A binder to this site on a helix-turn-helix transcriptional regulator from Leuconostoc suionicum faces a mixed chemical problem. Helices and loops place hydrophobic side chains beside charges and backbone polar groups, so covering the former risks stripping water from the latter.

Target sequence: MEIRFPIQLKKLRTGLSMSQEDIAGKLYISRQAVSRWESGDATPDMSNLIKLAEIFDCSLDTLVLGTEPKQDNIDDKIDKWWVAIPLVAILGGTIPDIIQAFK

Starting antibody Fv: VH: QVQLQQSGPRLVRPSQTLSLTCAISGDSVTSRKIKWSWIRQSPSRGLEWLGRTSYILDWTNDYAVSVKSRITVNPDTSRNQFTLQLNSVTPEDTALYYCARIPAKPYPDKDHYWGQGTLVTVSS VL: QSALTQPASVSGSPGQSITISCTGTSSNIGDFDFITWYQQHPDKAPKVLLYYVSNRQSGVSSRFSGSKSGNTASLTISGLQAEDQADYHCSSMADDKYMVFGGGTKLTVL

Structure prediction before any mutation:
């Protein structure tokens, strides 16, 4: 299993249209620290890794390893919202349209 | 389905503030990983991105360099809408203004939506 | 000013395939996959066709496809129809955060 954090950090932040300075501002660190993370010259501590996973709304596995556990996060959100969705669908929506709105 | 409904004045005098509103139905302005954006179109400049607001832990705003000194984009969570304010307008700000819902890349299964457009004329 | 370069016009006959190009740099096209294509009929808002180079927006015909090679993205319309006559725009991300557009391409169906 290979550490892919430098590549994943750049990929995920640019996917949100966030610069290194934007990430640094959210974490209250310097842009240079983020730059060193992306070059592989430094690694973030656990606190910063958790905050990054929260910013990107992804698992630590996705952030650090580049693996795809999205299904677990989606399933948790879907299960929670699906309990409410049947009642809304009875009141006037179609189930497919309501499900799309919650993804 | 998501819909974006625009409202605001169509005539604005030079030096005043242009204000437009984009009401959202079928989604929440606080939805993560959505870029709530303003774009304008004129014959002389084509399509031009003006700015956006995004909910990423808190509200994050980004503005085009060309308007950064004059623009504000604000969310309104209580009304589920977002607004554009462009200060100190000139006739060169005459354009068709659009709001847009632009999902972030990690979520490619979410569709893009644009408002209907509002023609704003800046003249005396 | 247009950060992305599109041809001003293209034309084709019904049933043919045509391709519209969108050219930028490594920093807005080559290194990233943020190309979005729009169709705009006269007096209408732009309609998204494709995003992230090749993903079709819901309800968009499979006749529209996208690709990228180097610093050039391409929109291909197969089986050209009269209603495809419109302006076509591309957009991408610049400098990791800004949205930029091409100058637009007028497609004429002959």
């Amino acid at each position: 299993m290979e550490i892919r954090f430098p590549i994943q950090l750049k990929k995920l932040r640019t996917g949100l249209s966030m610069s290194q300075e934007d990430i640094a501002g959210k974490l209250y660190i310097s842009r240079q620290a983020v730059s060193r993370w992306e070059s592989g010259d430094a690694t973030p501590d656990m606190s910063n890794l958790i905050k990054l996973a929260e910013i990107f709304d992804c698992s630590l596995d996705t952030l650090v390893l580049g693996t795809e556990p999205k299904q677990d996060n989606i399933d948790d959100k879907i299960d929670k919202w699906w309990v409410a969705i049947p009642l809304v669908a009875i009141l006037g929506g179609t189930i497919p349209d309501i499900i799309q709105a919650f993804k | 389905q998501v819909q974006l409904q625009q409202s605001g004045p169509r005539l604005v005098r030079p030096s005043q503030t242009l204000s437009l509103t984009c009401a959202i139905s079928g989604d929440s302005v606080t939805s993560r990983k959505i870029k709530w954006s303003w774009i304008r179109q004129s014959p002389s400049r084509g399509l031009e991105w003006l700015g956006r607001t995004s909910y990423i832990l808190d509200w994050t705003n980004d503005y085009a360099v060309s308007v950064k000194s004059r623009i504000t984009v604000n969310p309104d969570t209580s009304r589920n809408q977002f607004t554009l304010q462009l200060n100190s307008v000139t006739p060169e700000d005459t354009a068709l203004y659009y709001c847009a819902r632009i999902p972030a890349k990690p979520y490619p299964d979410k569709d893009h939506y644009w408002g209907q457009g509002t023609l704003v004329t800046v003249s005396s | 000013q247009s950060a992305l370069t599109q041809p001003a016009s293209v034309s084709g006959s019904p049933g043919q395939s045509i391709t519209i190009s969108c050219t930028g740099t490594s920093s807005n096209i080559g290194d990233f996959d943020f190309i979005t294509w729009y169709q705009q009929h006269p007096d209408k808002a732009p309609k998204v066709l494709l995003y992230y180079v090749s993903n079709r927006q819901s309800g968009v015909s499979s006749r529209f496809s996208g690709s990228k090679s180097g610093n050039t993205a391409s929109l291909t319309i197969s089986g050209l129809q009269a209603e495809d006559q419109a302006d076509y725009h591309c957009s991408s991300m610049a400098d990791d955060k800004y949205m930029v557009f091409g100058g637009g391409t007028k497609l004429t169906v002959l």

All structures and binding effects here come from prediction, not measurement. Antibody residues are marked VH or VL and numbered sequentially along each chain; unmarked residues belong to the target. Each mutant is compared with its parent, the best design so far.

## VH Ala104Gln

Is VH Ala104Gln affinity-enhancing, affinity-reducing or neutral?

Result: Strongly affinity-reducing, by prediction. This CDR-H3 alanine rests against target Leu16, whereas the mutant cannot be placed reliably. A longer, polar side chain probably fits poorly against that hydrophobic surface.

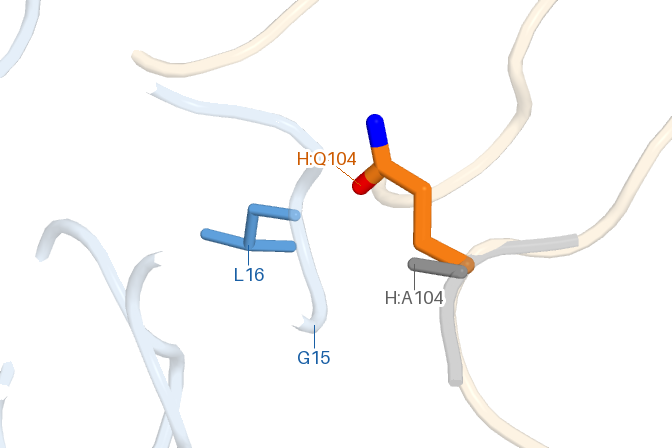
VH Ala104Gln near Gly15 and Leu16, with the old side chain gray, the new one orange and target residues blue. Here and below, any dashes link polar atoms that lie close in one sampled model; the text goes by what most predictions agree on, which may be fewer bonds.

## VH Arg52Gln

Is the VH Arg52Gln mutant worse at binding than the parent?

Result: Yes, it is predicted to be far worse. The CDR-H2 arginine hydrogen-bonds to the Ser17 backbone, which the shorter glutamine may not reach. The mutant's binding geometry is too uncertain to confirm this.

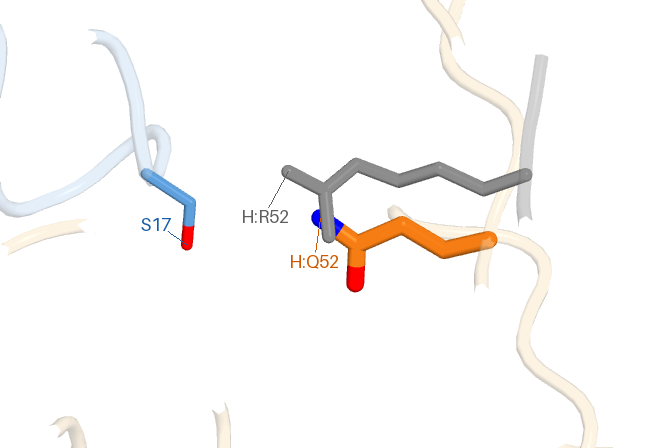
VH Arg52Gln beside target Ser17.

## VH Asp27Gly and VH Lys33Asn

Would VH Asp27Gly together with VH Lys33Asn disrupt binding?

Result: No, the pair enhances predicted binding and is carried forward. Both lie in CDR-H1, where VH residue 27 makes no lasting target contact in either form. The lysine touches Leu16, forms a salt bridge with Asp57 and hydrogen-bonds to the Phe56 and Asp57 backbone. Asparagine keeps the Leu16 contact and bonds to the Ile55 and Phe56 backbone.

The antibody shifts, and VH Lys35 replaces VH Lys105 in bonding to the Gly15 backbone. This mutant alone cannot separate the two substitutions.

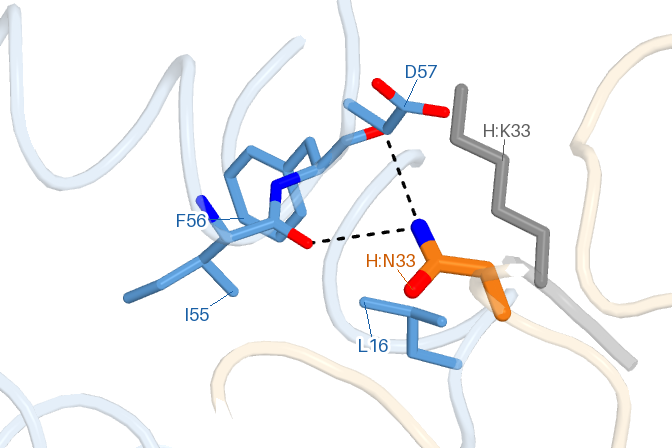
VH Lys33Asn near target Leu16 and Ile55 to Asp57, with the old binder laid onto the new pose.

## VH Thr60Ala

Does VH Thr60Ala raise affinity, lower it or leave it unchanged?

Result: It lowers computed affinity. The CDR-H2 threonine hydrogen-bonds to Lys26, while alanine lacks the hydroxyl and loses contact. The pose also shifts, making some new contacts but parting VH Asn33 from Ile55 and VH Leu57 from Glu54, so the cost may extend beyond one bond.

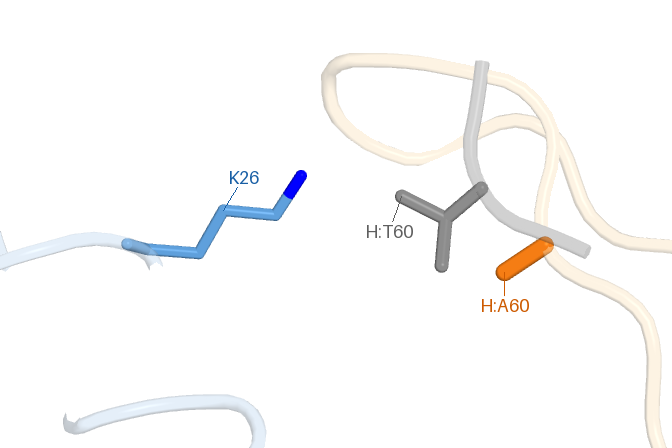
VH Thr60Ala beside target Lys26.

## VH Thr60Pro

Does VH Thr60Pro bind less well than the parent?

Result: Yes, far less well in the model, with no dependable pose. Proline also lacks the hydroxyl that bonds to Lys26, and its ring may additionally distort the CDR-H2 backbone.

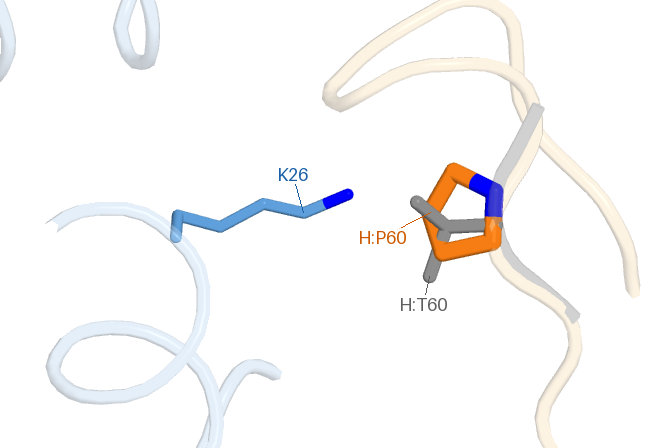
VH Thr60Pro laid onto the parent's pose, beside target Lys26.

## VL Phe34Ile

Would VL Phe34Ile disrupt binding?

Result: No, predicted binding improves, and this becomes the parent. The CDR-L1 phenylalanine covers Thr14 and Gly15, while isoleucine touches only Thr14. The antibody resettles: VL Asp96 trades packing at Thr14 for Ser19, VL Phe32 leaves Lys10, and VH Thr60 loses its Lys26 bond. The smaller side chain may allow a better fit, though the contacts alone do not explain the gain.

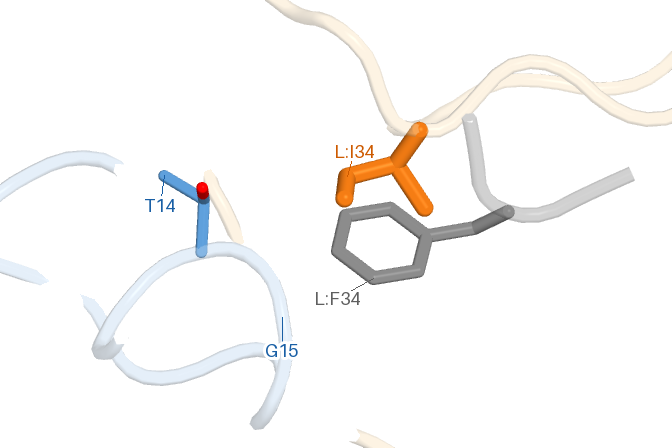
VL Phe34Ile beside target Thr14 and Gly15.

## VH Asp58Gln and VH Ala104Met

Is VH Asp58Gln with VH Ala104Met affinity-enhancing, affinity-reducing or neutral?

Result: Sharply affinity-reducing, as modelled. In the parent, the CDR-H2 aspartate forms a salt bridge with Lys26 and the alanine meets Leu16. The mutant has no reliable placement. Either substitution could be responsible, although crowding at VH 104 would agree with the earlier glutamine result.

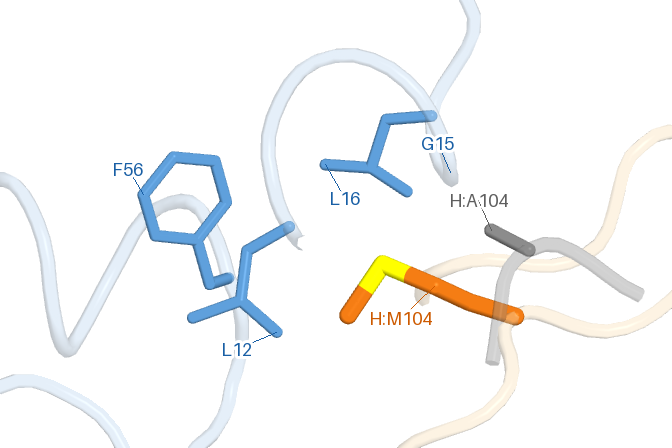
VH Ala104Met among target Leu12, Gly15, Leu16 and Phe56.

## VH Lys105Tyr

Is VH Lys105Tyr a poorer binder than the parent?

Result: No, it is predicted to be better and is kept. In the parent, this CDR-H3 lysine hydrogen-bonds to the Asp57 backbone, whereas tyrosine lies against Lys11. Better packing may outweigh the loss of that bond, of the VH Arg32 salt bridge to Asp57 and of the VH Asn33 bond to Phe56.

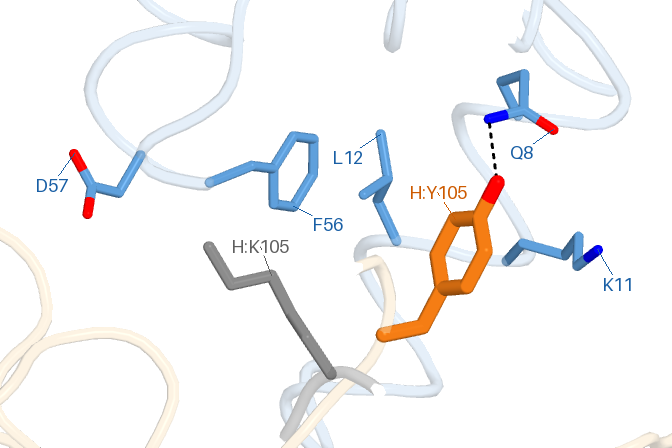
VH Lys105Tyr among target Gln8, Lys11, Leu12, Phe56 and Asp57.

## VH Arg32Tyr

Would VH Arg32Tyr impair binding?

Result: Yes, computed binding weakens. Both residues at this CDR-H1 position hydrogen-bond to the Glu54 and Ile55 backbone and touch Asp57. Tyrosine even adds packing against Ile55, so lost contacts are no explanation. Arginine's positive charge may better suit this acidic helix end.

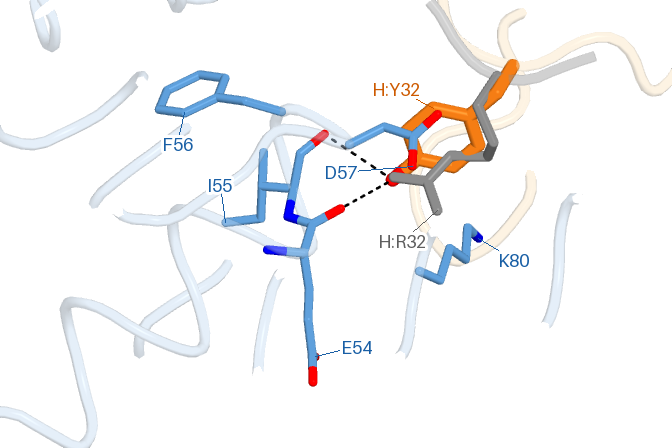
VH Arg32Tyr near target Glu54 to Asp57.

## VL Asp96Gly

Does VL Asp96Gly enhance affinity, reduce it or make no difference?

Result: It reduces predicted affinity. The CDR-L3 aspartate forms a salt bridge with Arg13 and touches Thr14, while glycine offers a backbone hydrogen bond to Ser17. That bond and some rearranged VH contacts apparently cannot replace the charge pair.

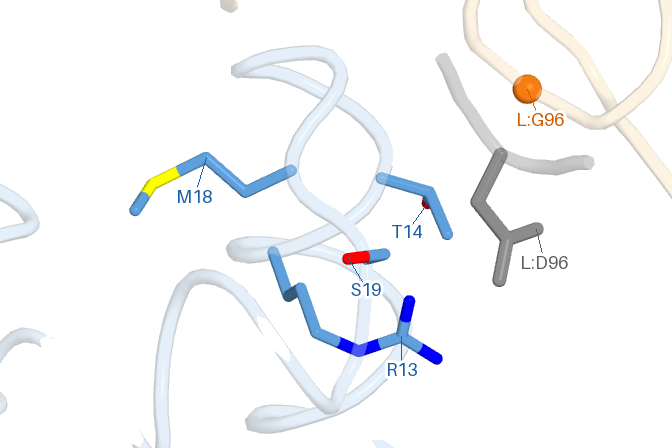
VL Asp96Gly near target Arg13, Thr14, Met18 and Ser19.

## VH Lys35Tyr

Is VH Lys35Tyr worse at binding than the parent?

Result: Yes, much worse by prediction, and its placement is uncertain. The CDR-H1 lysine hydrogen-bonds to Ser17 and the Gly15 backbone. A rigid ring probably cannot reach into this turn as a slender, flexible lysine does.

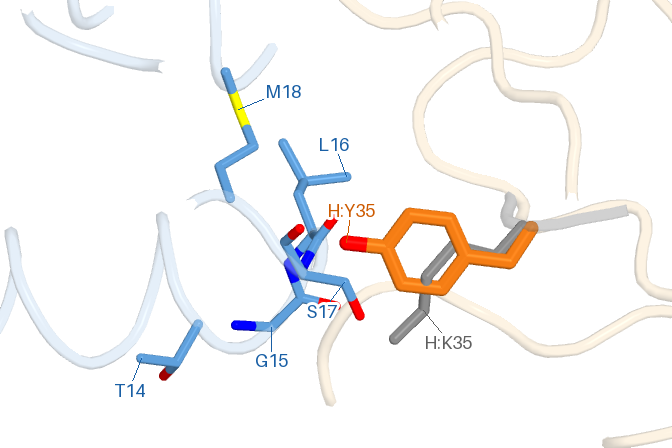
VH Lys35Tyr laid onto the parent's pose, near target Thr14 to Met18.

## VH Tyr105Pro

Would VH Tyr105Pro disrupt binding?

Result: No, modelled binding looks about the same, and the parent keeps tyrosine. Proline exchanges the Lys11 contact for Leu12 and Gly15, while VH Asn33 regains bonds to the Ile55 and Phe56 backbone. Packing against this helix seems not to require an aromatic ring.

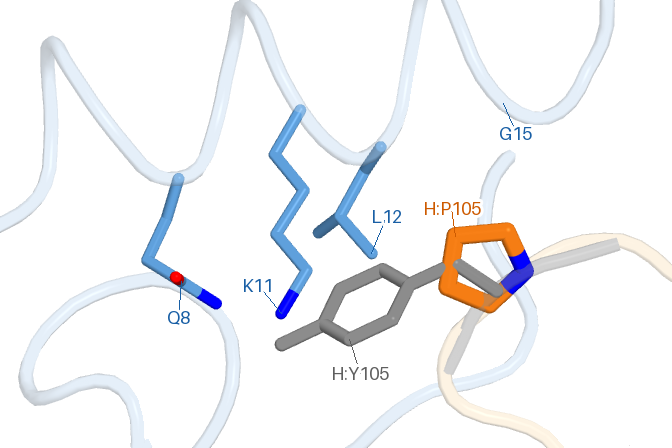
VH Tyr105Pro near target Gln8, Lys11, Leu12 and Gly15.

## VH Asn33Tyr

Is VH Asn33Tyr affinity-enhancing, affinity-reducing or neutral?

Result: Strongly affinity-reducing, as computed. In this parent, asparagine only grazes Leu16, Phe56 and Asp57. Tyrosine presses against Leu16 and Asp57 and bonds to the Ile55 backbone, but VH Arg32 loses its hold on Glu54, Ile55 and Asp57. The ring appears to gain contacts at its neighbor's expense.

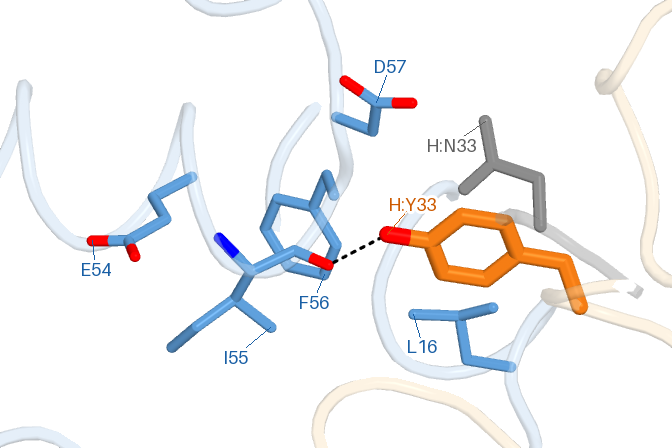
VH Asn33Tyr near target Leu16 and Glu54 to Asp57.

## VH Gly27Asp

Does the reversion VH Gly27Asp bind less well than the parent?

Result: No, it is predicted to bind better and becomes the parent. Neither residue holds a target contact, so the effect is presumably indirect, perhaps through a less flexible CDR-H1. VH Asn33 recovers its Phe56 backbone bond, and VH Tyr105 leaves Lys11 to touch Gly15 and bond to the Leu12 backbone. This suggests that VH Lys33Asn drove the earlier paired gain.

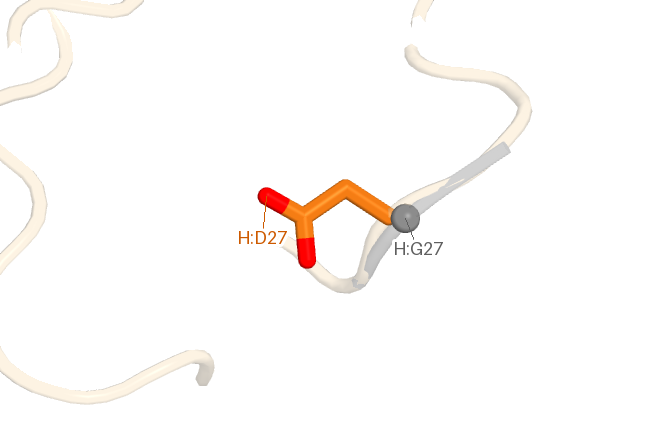
VH Gly27Asp, with no target residue close enough to draw.

## VL Tyr52His

Would VL Tyr52His disturb binding?

Result: No, predicted binding is essentially unchanged, and the parent stays. The CDR-L2 tyrosine merely brushes Gly15 and histidine makes no persistent contact, so little seems to be at stake.

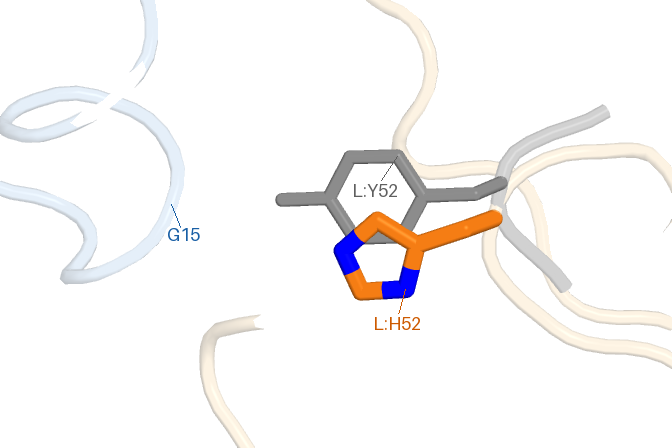
VL Tyr52His near target Gly15.

## VL Asp96Gly in the current parent

With VH Asp27 restored, does VL Asp96Gly raise affinity, lower it or leave it unchanged?

Result: It greatly lowers predicted affinity. The Arg13 salt bridge disappears again, and this time glycine only skims Thr14, Ser17 and Met18. VL Met93 also loses Thr14, which may help explain the larger penalty.

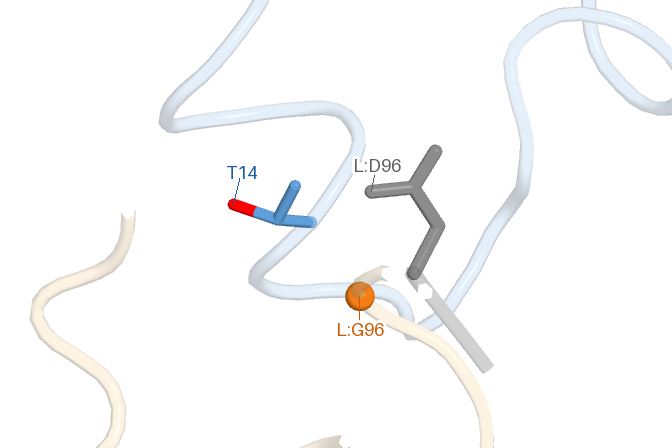
VL Asp96Gly near target Thr14, with the old binder laid onto the new pose.

## VH Asn33Asp

Is VH Asn33Asp worse at binding than the parent?

Result: Yes, it is expected to be far worse. Aspartate retains the Leu16 contact but loses the Phe56 backbone bond and sits close to Asp57. VH Tyr107 also leaves Pro69. Since size hardly changes, charge repulsion and the missing hydrogen-bond donor are the likely causes.

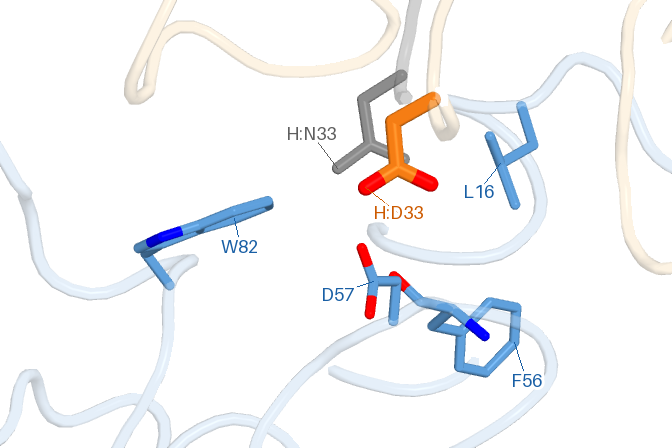
VH Asn33Asp near target Leu16, Phe56, Asp57 and Trp82.

## What this target wants

The best design is the VH Gly27Asp revertant, which differs from the start by VH Lys33Asn, VH Lys105Tyr and VL Phe34Ile. It is predicted to bind far better than the start, with a confidently modelled interface.

Its sequence: VH: QVQLQQSGPRLVRPSQTLSLTCAISGDSVTSRNIKWSWIRQSPSRGLEWLGRTSYILDWTNDYAVSVKSRITVNPDTSRNQFTLQLNSVTPEDTALYYCARIPAYPYPDKDHYWGQGTLVTVSS VL: QSALTQPASVSGSPGQSITISCTGTSSNIGDFDIITWYQQHPDKAPKVLLYYVSNRQSGVSSRFSGSKSGNTASLTISGLQAEDQADYHCSSMADDKYMVFGGGTKLTVL

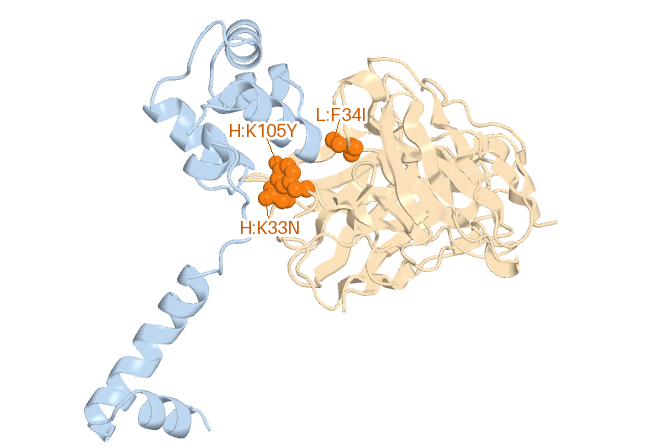
The final complex, with the target pale blue, the antibody pale orange and side chains that differ from the start as orange spheres.

The predictions favor hydrogen-bond donors facing the target's helix ends: VH Arg32 at Glu54 and Ile55, a compact, neutral VH Asn33 at Phe56, and VH Lys35 at Gly15 and Ser17. They also favor an acid at VL 96 opposite Arg13, and retaining VH Asp27, VH Arg52 and VH Thr60, although these three make no steady contact in the final complex.

For packing, they favor a small alanine at VH 104 against Leu16, tyrosine or proline at VH 105 against Leu12 and Gly15, and isoleucine over phenylalanine at VL 34 against Thr14. They argue against bulk at VH 104, tyrosine at VH 32, 33 or 35, negative charge at VH 33, proline at VH 60 and glycine at VL 96.